# Designing an antibody Fv against a VapC family toxin

The target was a type II toxin-antitoxin system VapC family toxin from Actinomycetota.

Target sequence: MLVIDASATTALCLAEDGFDLVSDTLVAPMLLRSEVLSALQGMQWRREIDPRLADIGVDRLLAAPVRLVRRLEVWRRARDVAQSLGWAKTYDAEYVALAQLHAVPLLTIDDRMRRRVESLIQVRTPSDLPR

Starting Fv, with its heavy (H:) and light (L:) chains each numbered sequentially: VH: DVQLQESGPSLVKPSQTLSLTCSVTGDSITFGSRSWIRKFPGNRLEYMGYVLFGRWIIYNPSLKSRISITRDTSKNQYYLDLNSVTTEDTATYYCANRKLEYWGQGTLVTVSA VL: DIVLTQSPATLSVTPGNSVSLSCRASQSVDKRLHWYQQKSHESPRLLIKFADELQSGIPSRFSGSGSGTDFTLSINSVETEDFGMYFCQQSYGRILTFGGGTKLEIK

Co-folded model of the target and the binder:
Amino acid sequence: MLVIDASATTALCLAEDGFDLVSDTLVAPMLLRSEVLSALQGMQWRREIDPRLADIGVDRLLAAPVRLVRRLEVWRRARDVAQSLGWAKTYDAEYVALAQLHAVPLLTIDDRMRRRVESLIQVRTPSDLPR
Amino acid sequence: DVQLQESGPSLVKPSQTLSLTCSVTGDSITFGSRSWIRKFPGNRLEYMGYVLFGRWIIYNPSLKSRISITRDTSKNQYYLDLNSVTTEDTATYYCANRKLEYWGQGTLVTVSA
Amino acid sequence: DIVLTQSPATLSVTPGNSVSLSCRASQSVDKRLHWYQQKSHESPRLLIKFADELQSGIPSRFSGSGSGTDFTLSINSVETEDFGMYFCQQSYGRILTFGGGTKLEIK
């Protein structure tokens, strides 16, 4: 089981191989969908992807094999995490909180995210995945 | 039709960096996973790694400290850099998609003093 | 790494006869095993995907079977253009691996 963030999820939604690149059970906070949808819209706005690919990405997001977790404990812990790391915002801390609550690693391709949270949780990159 | 073409030097000296380019026509590299494979003398094939979106990167652990796969979507090209080569890196290098359905012609790179 | 062992290393056959090539994986790869042909001075060509699915444009005399760890490529009535190297490849693991190859040569 892995917690997956928006950076990794966006890449998988747009990849021709899709979620076949990851064999682990994937979990995320409820906000994942909003973050990935916003990332896809931003990429289209900046002309990094065309509208047809953005539509495919959205369809893949909605069908993605990611279990969205809605638990009040995630939000309580996310605030504690943000305070301990000196963060003004709690969005990224929800992923850390979920990883702590399930005692599982976070999968990310955002190097800044990795560096900021690796003291609190195990972080995996694509090169660390078993399959 | 999708076509892949490897380009780069055919001779590299030991300790140098081997640098190859894959030029792709008939498909955009932006969305696809893009791979490098090599074939040693004696017909042994080795998967070197792939890149997806420039940030989802997988390298063969045997090459991890020496290999870099990058891309330039504006040129529809992706690249292999292999640092600190030895004569054991002499091989024919292929670019391909991750599913290995489309292969380039291959380019022989000899590492020799 | 998932090791693929191909046998035999060399197979001599008279055109018109049928042959079978073996690939064994060090662990289960389910049906994520693929077969390639490589002739002299050519790039590898995909023949069979997912153990038994014939790739478009490949003659029906080629077929594949197996799952898990034991896989077979069969060539019914070998033709002269079939001589060359044959490789199996797995896509189950994070790093794709190839078998050592079987050379199919004229007897």
């Amino acid at each position: 089981m892995l917690v997956i963030d928006a950076s990794a999820t966006t890449a998988l939604c747009l990849a021709e191989d899709g979620f076949d690149l990851v064999s682990d059970t994937l979990v995320a906070p409820m906000l994942l969908r909003s973050e990935v949808l916003s990332a896809l819209q931003g990429m289209q706005w900046r002309r990094e992807i065309d509208p047809r690919l953005a539509d495919i990405g959205v369809d893949r997001l909605l069908a993605a094999p990611v279990r969205l977790v809605r638990r009040l404990e995630v939000w309580r812990r996310a605030r504690d995490v943000a305070q301990s790391l000196g963060w003004a915002k709690t969005y990224d801390a929800e992923y850390v909180a979920l990883a702590q609550l399930h005692a599982v690693p976070l999968l990310t391709i955002d190097d800044r995210m990795r560096r900021r949270v690796e003291s609190l949780i195990q972080v995996r990159t694509p090169s660390d995945l078993p399959r | 039709d999708v076509q892949l073409q490897e380009s780069g030097p055919s001779l590299v000296k030991p300790s140098q960096t081997l640098s190859l380019t894959c030029s792709v026509t008939g498909d955009s590299i932006t969305f696809g996973s893009r791979s490098w494979i090599r074939k040693f003398p004696g017909n042994r094939l080795e998967y070197m790694g792939y890149v997806l979106f420039g940030r989802w990167i997988i390298y063969n652990p045997s090459l991890k400290s020496r290999i870099s796969i990058t891309r330039d979507t504006s040129k529809n090209q992706y690249y292999l850099d292999l640092n600190s080569v030895t004569t054991e890196d002499t091989a024919t290098y292929y670019c391909a998609n991750r599913k290995l359905e489309y292969w380039g012609q291959g380019t022989l790179v000899t590492v020799s003093a | 790494d998932i090791v693929l062992t191909q046998s035999p290393a060399t197979l001599s056959v008279t055109p018109g006869n049928s042959v079978s090539l073996s690939c064994r994986a060090s662990q289960s790869v389910d049906k994520r095993l693929h077969w390639y042909q490589q002739k002299s001075h050519e790039s590898p060509r995909l023949l069979i995907k997912f153990a038994d699915e014939l790739q478009s444009g490949i003659p029906s005399r080629f077929s594949g079977s197996g799952s898990g760890t034991d896989f077979t490529l069969s060539i019914n009535s070998v033709e002269t253009e079939d001589f060359g190297m044959y490789f199996c490849q797995q896509s189950y693991g994070r790093i794709l691996t190839f078998g050592g190859g079987t050379k199919l040569e004229i007897k």

All structures and binding effects described here were computed rather than measured.

Step 1. With tyrosine in place of H:Phe53, valine in place of L:Tyr92 and alanine in place of L:Arg94, the predicted grip on the target was looser than before. Originally, H:Phe53 lay against target Ala11 and Leu14, both light-chain residues touched target Arg131, and L:Arg94 hydrogen-bonded to the target backbone at Ser127 and Leu129. The variant could not be placed reliably, so no single mutation could be blamed. The starting design remained the baseline.

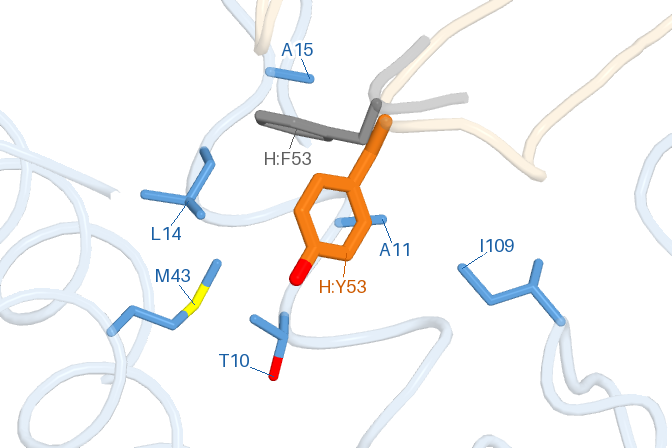
Tyrosine (orange) in place of H:Phe53 (gray), with target residues including Ala11, Leu14 and Ile109 in blue. These views use one predicted model apiece and draw its polar contacts as dashes; the description keeps to bonds found in a majority of the models.

Step 2. Phenylalanine in place of L:Tyr92 was probably indistinguishable from the baseline in predicted binding. The residue stopped resting against target Arg131 but kept its backbone hydrogen bond to it, suggesting that the tyrosine hydroxyl added little here. The mutation was not kept.

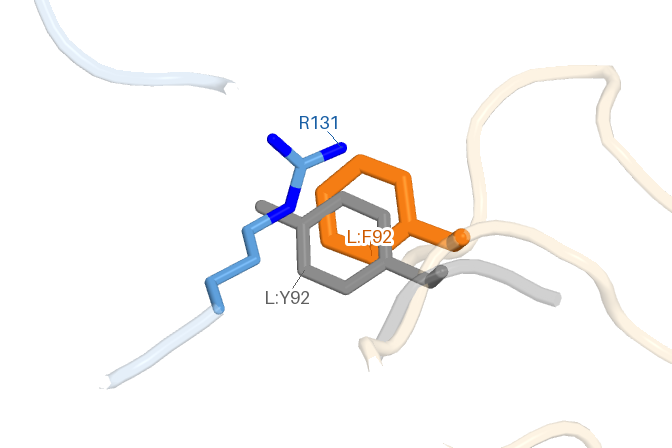
Phenylalanine in place of L:Tyr92, beside target Arg131.

Step 3. The computed effect of glutamate in place of H:Gly54 was an improvement in binding. Neither residue made a lasting target contact. Elsewhere, H:Trp56 picked up target Ala11, H:Phe53 lost target Leu14, and H:Asp27 came near the similarly charged target Glu16. These mixed shifts did not clearly explain the gain. The variant became the baseline.

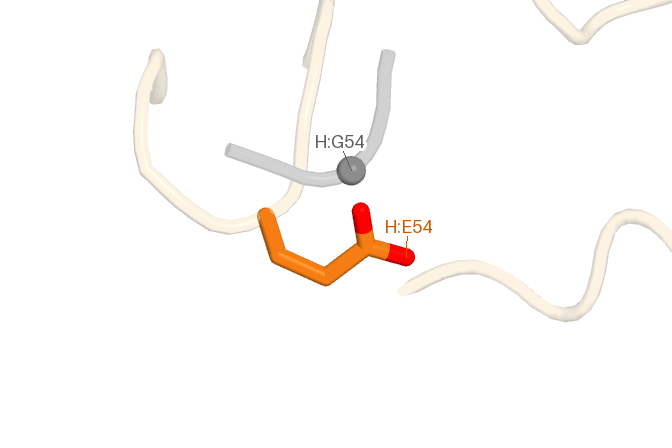
Glutamate in place of H:Gly54, with no target residue near enough to show.

Step 4. Tryptophan in place of H:Phe53 meant poorer predicted binding. The phenylalanine had touched only target Ala11, whereas the larger ring also reached Leu14 and Ile109. Those extra contacts did not account for the loss, although the bulkier indole may have fitted this surface less comfortably. Phenylalanine stayed.

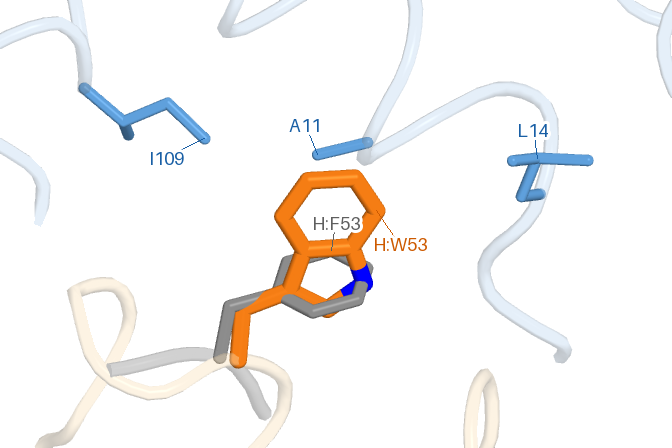
Tryptophan in place of H:Phe53, with target Ala11, Leu14 and Ile109.

Step 5. With leucine in place of H:Gly32, histidine in place of H:Arg34 and serine in place of H:Leu52, modelled affinity fell far below the baseline. Beforehand, H:Gly32 had grazed target Glu16, H:Arg34 had no stable partner on the target, and H:Leu52 had covered target Ala15. No dependable binding arrangement emerged afterwards. Losing leucine's hydrophobic cover was one plausible cause, but the mutations were not separated, and all were dropped.

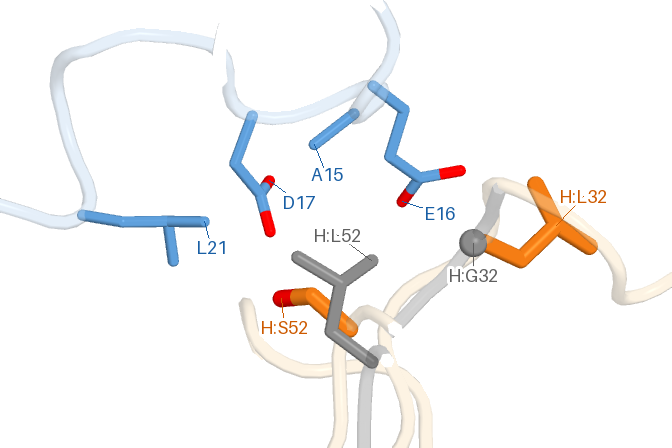
Serine in place of H:Leu52 and leucine in place of H:Gly32, with target Ala15, Glu16, Asp17 and Leu21.

Step 6. Lysine in place of H:Ser33 left the predicted grip far looser than before. The serine had hydrogen-bonded to target Asp17, while the lysine variant gave no trustworthy model of the complex. A positive charge near an aspartate can be attractive, but this site may have had too little room for a long side chain. Serine was retained.

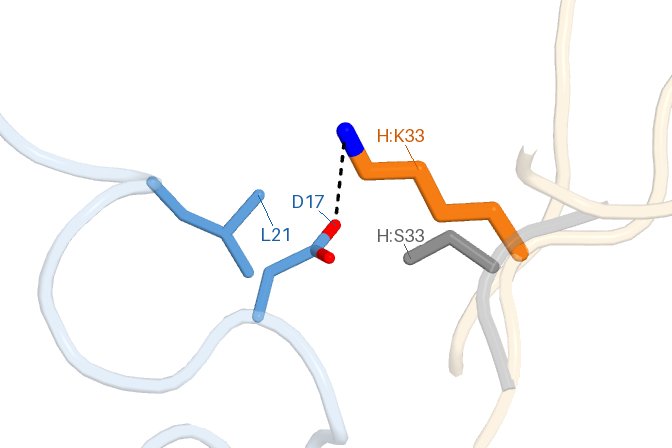
Lysine in place of H:Ser33, with target Asp17 and Leu21.

Step 7. Lysine in place of H:Gly32 came out as probably tighter than the baseline in the predictions. Where glycine had only brushed target Glu16, lysine lay against it and formed a salt bridge, a likely source of the gain. Two like-charge encounters also disappeared, H:Asp27 with target Glu16 and L:Arg32 with target Arg131. Meanwhile, H:Arg55 gained contact with target Asp111, and L:Arg94 lost its hydrogen bond to target Ser127. The mutation was carried forward.

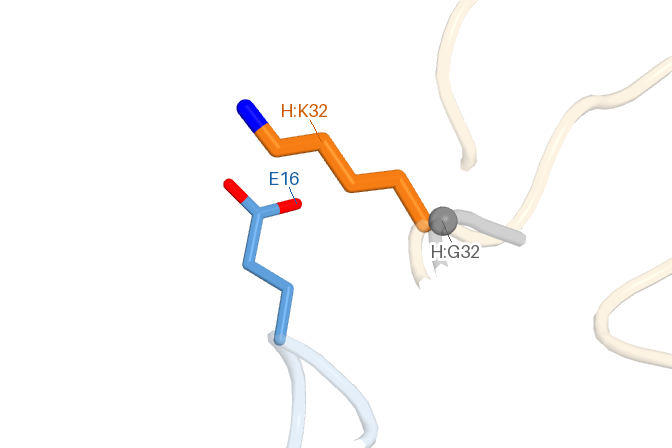
Lysine in place of H:Gly32, beside target Glu16.

Step 8. Judged against the baseline, asparagine in place of H:Arg55 brought an improvement in computed binding. Arginine had leaned on target Ile109 and Asp111, forming a salt bridge with the latter. Asparagine kept only the Ile109 contact. The bridge may not have repaid the cost of immobilizing a long, charged side chain and stripping water from it. Asparagine joined the baseline.

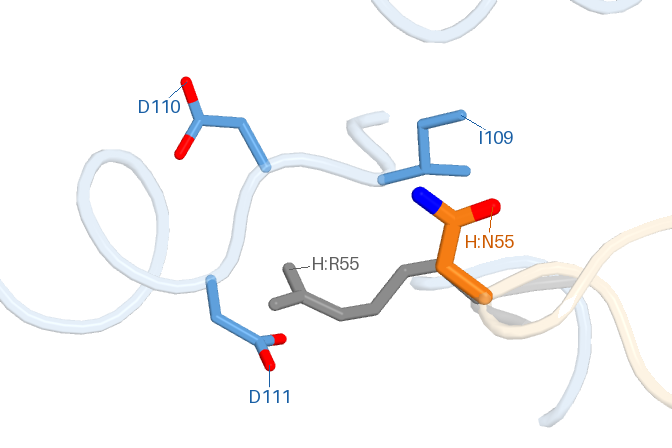
Asparagine in place of H:Arg55, with target Ile109, Asp110 and Asp111.

Step 9. The verdict on leucine in place of H:Asn55, leucine in place of H:Ile57 and lysine in place of L:Arg94 was poorer predicted binding. H:Leu55 still met target Ile109, and H:Leu57 remained at the fringe near target Ser127. L:Lys94 kept a hydrogen bond to the target backbone at Leu129, traded the one at Pro126 for Ser127, and shifted its packing from Leu129 to Pro130 while still touching Arg131. These modest rearrangements singled out no cause, and the baseline stood.

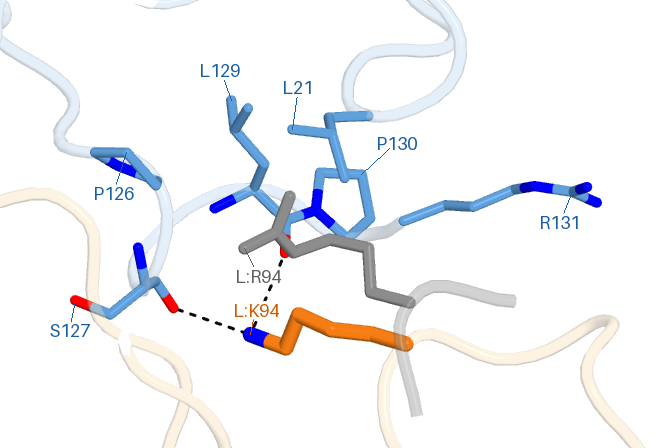
Lysine in place of L:Arg94, with target residues including Pro126, Ser127, Leu129, Pro130 and Arg131.

Step 10. With tryptophan in place of H:Arg34, valine in place of H:Ile58 and lysine in place of L:Arg32, expected affinity increased. Only H:58 touched the target consistently, and valine there added Ser127 to the existing Pro126 contact. Next door, H:Tyr59 gained a backbone hydrogen bond to target Ser127, perhaps because the smaller valine allowed a closer approach. Target Asp17 gained a salt bridge with H:Lys99 and lost its hydrogen bond with H:Ser33. The credit belonged to the set, and all three mutations were kept.

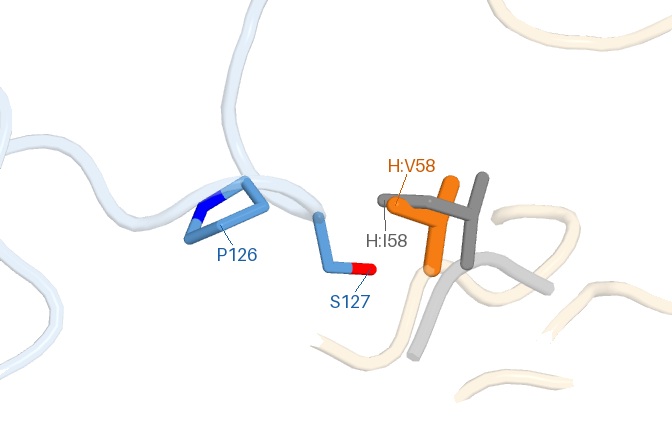
Valine in place of H:Ile58, with target Pro126 and Ser127.

Step 11. Tryptophan in place of H:Asn55, valine in place of H:Arg98 and glutamate in place of L:Tyr92 made the modelled grip much looser. H:Trp55 still reached target Ile109. H:Val98 kept target Leu21 but lost arginine's salt bridge to Asp17, and L:Glu92 gave up tyrosine's packing and hydrogen bonds with target Arg131, despite its complementary charge. Arg131 now lay against H:Tyr47, H:Tyr50 and H:Val58, and the bond from H:Tyr59 to target Ser127 disappeared. The lost polar contacts probably mattered, though their shares were unclear. The set was discarded.

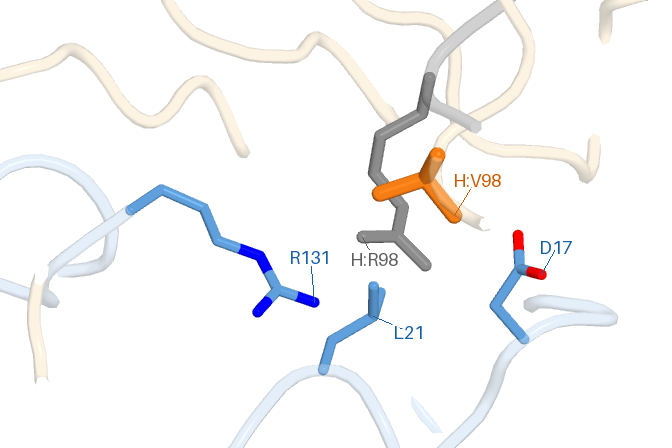
Valine in place of H:Arg98, with target Asp17, Leu21 and Arg131.

Step 12. Arginine in place of H:Ser33 was flagged by the predictions as probably looser than the baseline. Serine had by now only skimmed target Asp17 and Leu21, whereas arginine made a salt bridge to the first and pressed against the second. However, H:Arg98 lost its packing against Asp17, and target Ser127 exchanged contacts with H:Val58 and H:Tyr59 for a backbone hydrogen bond with H:Ile57. As with lysine earlier, a long side chain may have crowded its neighbors. The baseline was unchanged.

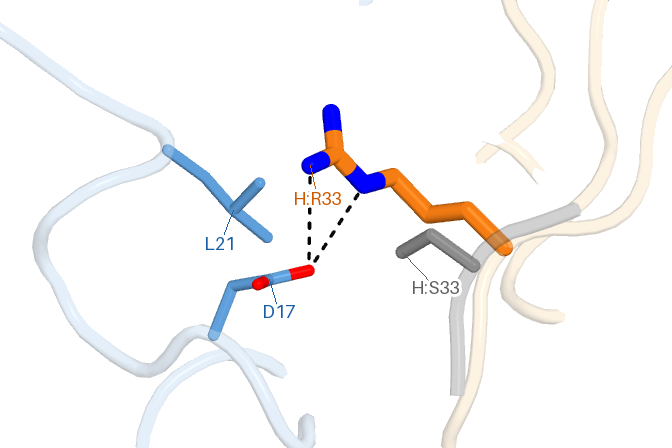
Arginine in place of H:Ser33, with target Asp17 and Leu21.

Step 13. The effect of glycine in place of H:Asn55 was a large reduction in predicted binding. Asparagine had rested on target Ile109, but glycine made only glancing contact with Ile109 and Pro126. Removing the side chain probably cost useful packing and may also have made the CDR-H2 loop too flexible. Asparagine stayed.

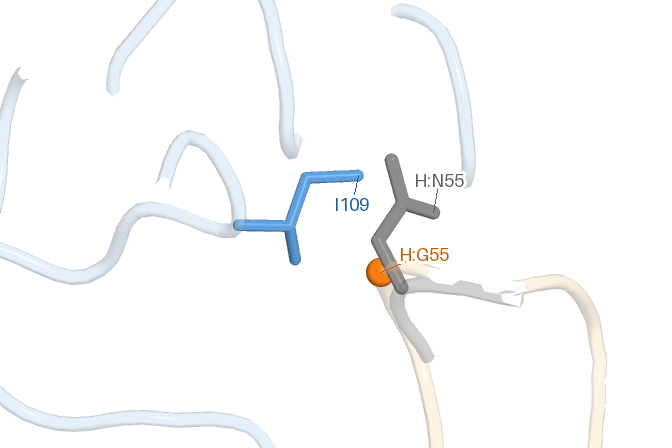
Glycine in place of H:Asn55, beside target Ile109.

Step 14. The bottom line on isoleucine in place of H:Leu52 was poorer computed binding. Isoleucine kept the contact with target Ala15 and added Leu21, while H:Phe53 also reached Ala15 and H:Ser33 regained its hydrogen bond to target Asp17. The contacts did not explain the decline, though branching closer to the backbone may have suited the loop less well. Leucine was retained.

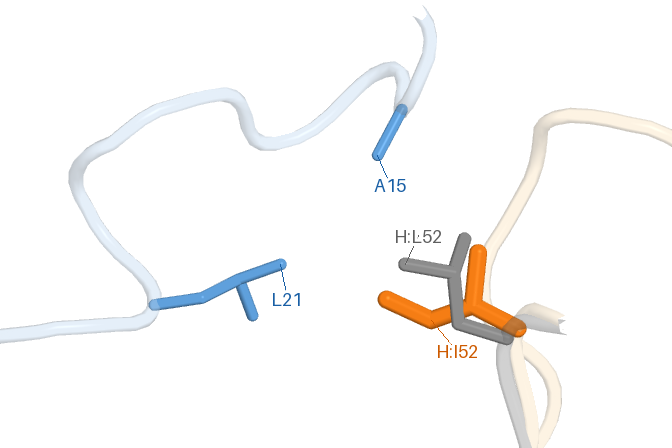
Isoleucine in place of H:Leu52, with target Ala15 and Leu21.

Step 15. With alanine in place of H:Ser33, arginine in place of L:Lys32 and asparagine in place of L:Gly93, predicted affinity rose above the baseline. H:Ala33 grazed target Asp17 but no longer Leu21, and the restored L:Arg32, like the lysine, had no persistent target contact. L:Asn93 newly brushed target Arg131, while H:Lys99 lost its salt bridge to Asp17. Nothing in these contacts clearly explained the gain. All three mutations were carried forward.

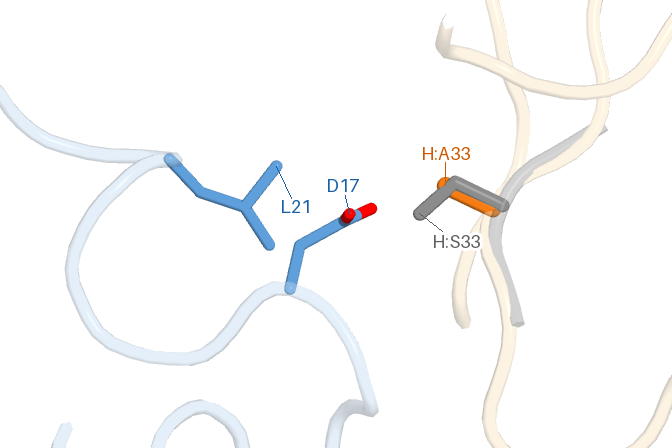
Alanine in place of H:Ser33, with target Asp17 and Leu21.

The design from step 15 was the best overall, with far better predicted binding than the start and a confidently modelled interface. It carried H:Lys32, H:Ala33, H:Trp34, H:Glu54, H:Asn55, H:Val58 and L:Asn93 as its net changes.

Final sequence: VH: DVQLQESGPSLVKPSQTLSLTCSVTGDSITFKAWSWIRKFPGNRLEYMGYVLFENWIVYNPSLKSRISITRDTSKNQYYLDLNSVTTEDTATYYCANRKLEYWGQGTLVTVSA VL: DIVLTQSPATLSVTPGNSVSLSCRASQSVDKRLHWYQQKSHESPRLLIKFADELQSGIPSRFSGSGSGTDFTLSINSVETEDFGMYFCQQSYNRILTFGGGTKLEIK

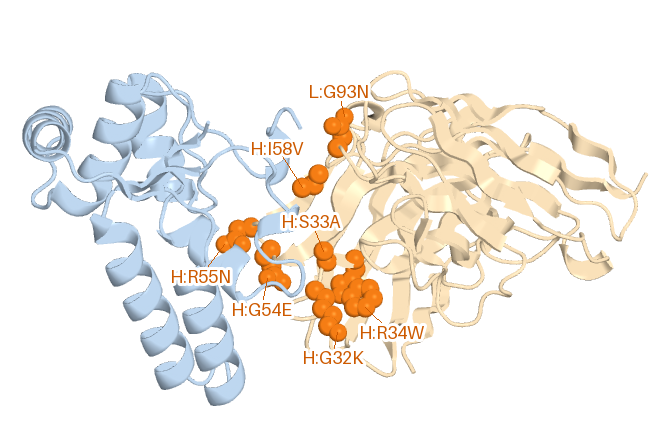
The final complex, with the target in pale blue, the binder in pale orange and side chains that differ from the start as orange spheres.

Against this target, the predictions favored a hydrophobic patch flanked by well-placed positive charges. H:Trp56 lay against target Ala8, Ala11, Leu12, Val22, Ile109 and Pro126, and H:Phe31 against Leu14, Ile49 and Leu53, although neither aromatic residue was varied. Leucine suited H:52 over target Ala15, phenylalanine suited H:53 over Ala11, and a compact asparagine suited H:55 beside Ile109.

The target's acidic Glu16 and Asp17 were met by H:Lys32 and H:Arg98, with a small residue preferred at H:33. Its C-terminal stretch, from Pro126 to Arg131, was held by H:Val58, a backbone hydrogen bond from H:Tyr59, an aromatic residue at L:92 and the hydrogen-bonding L:Arg94.

The predictions disfavored long basic side chains at H:33, isoleucine at H:52, tryptophan at H:53 and glycine at H:55, as well as the combinations that replaced H:Arg98 or L:Arg94. They rewarded side chains that seemed to fit their sites more consistently than ones that simply added contacts.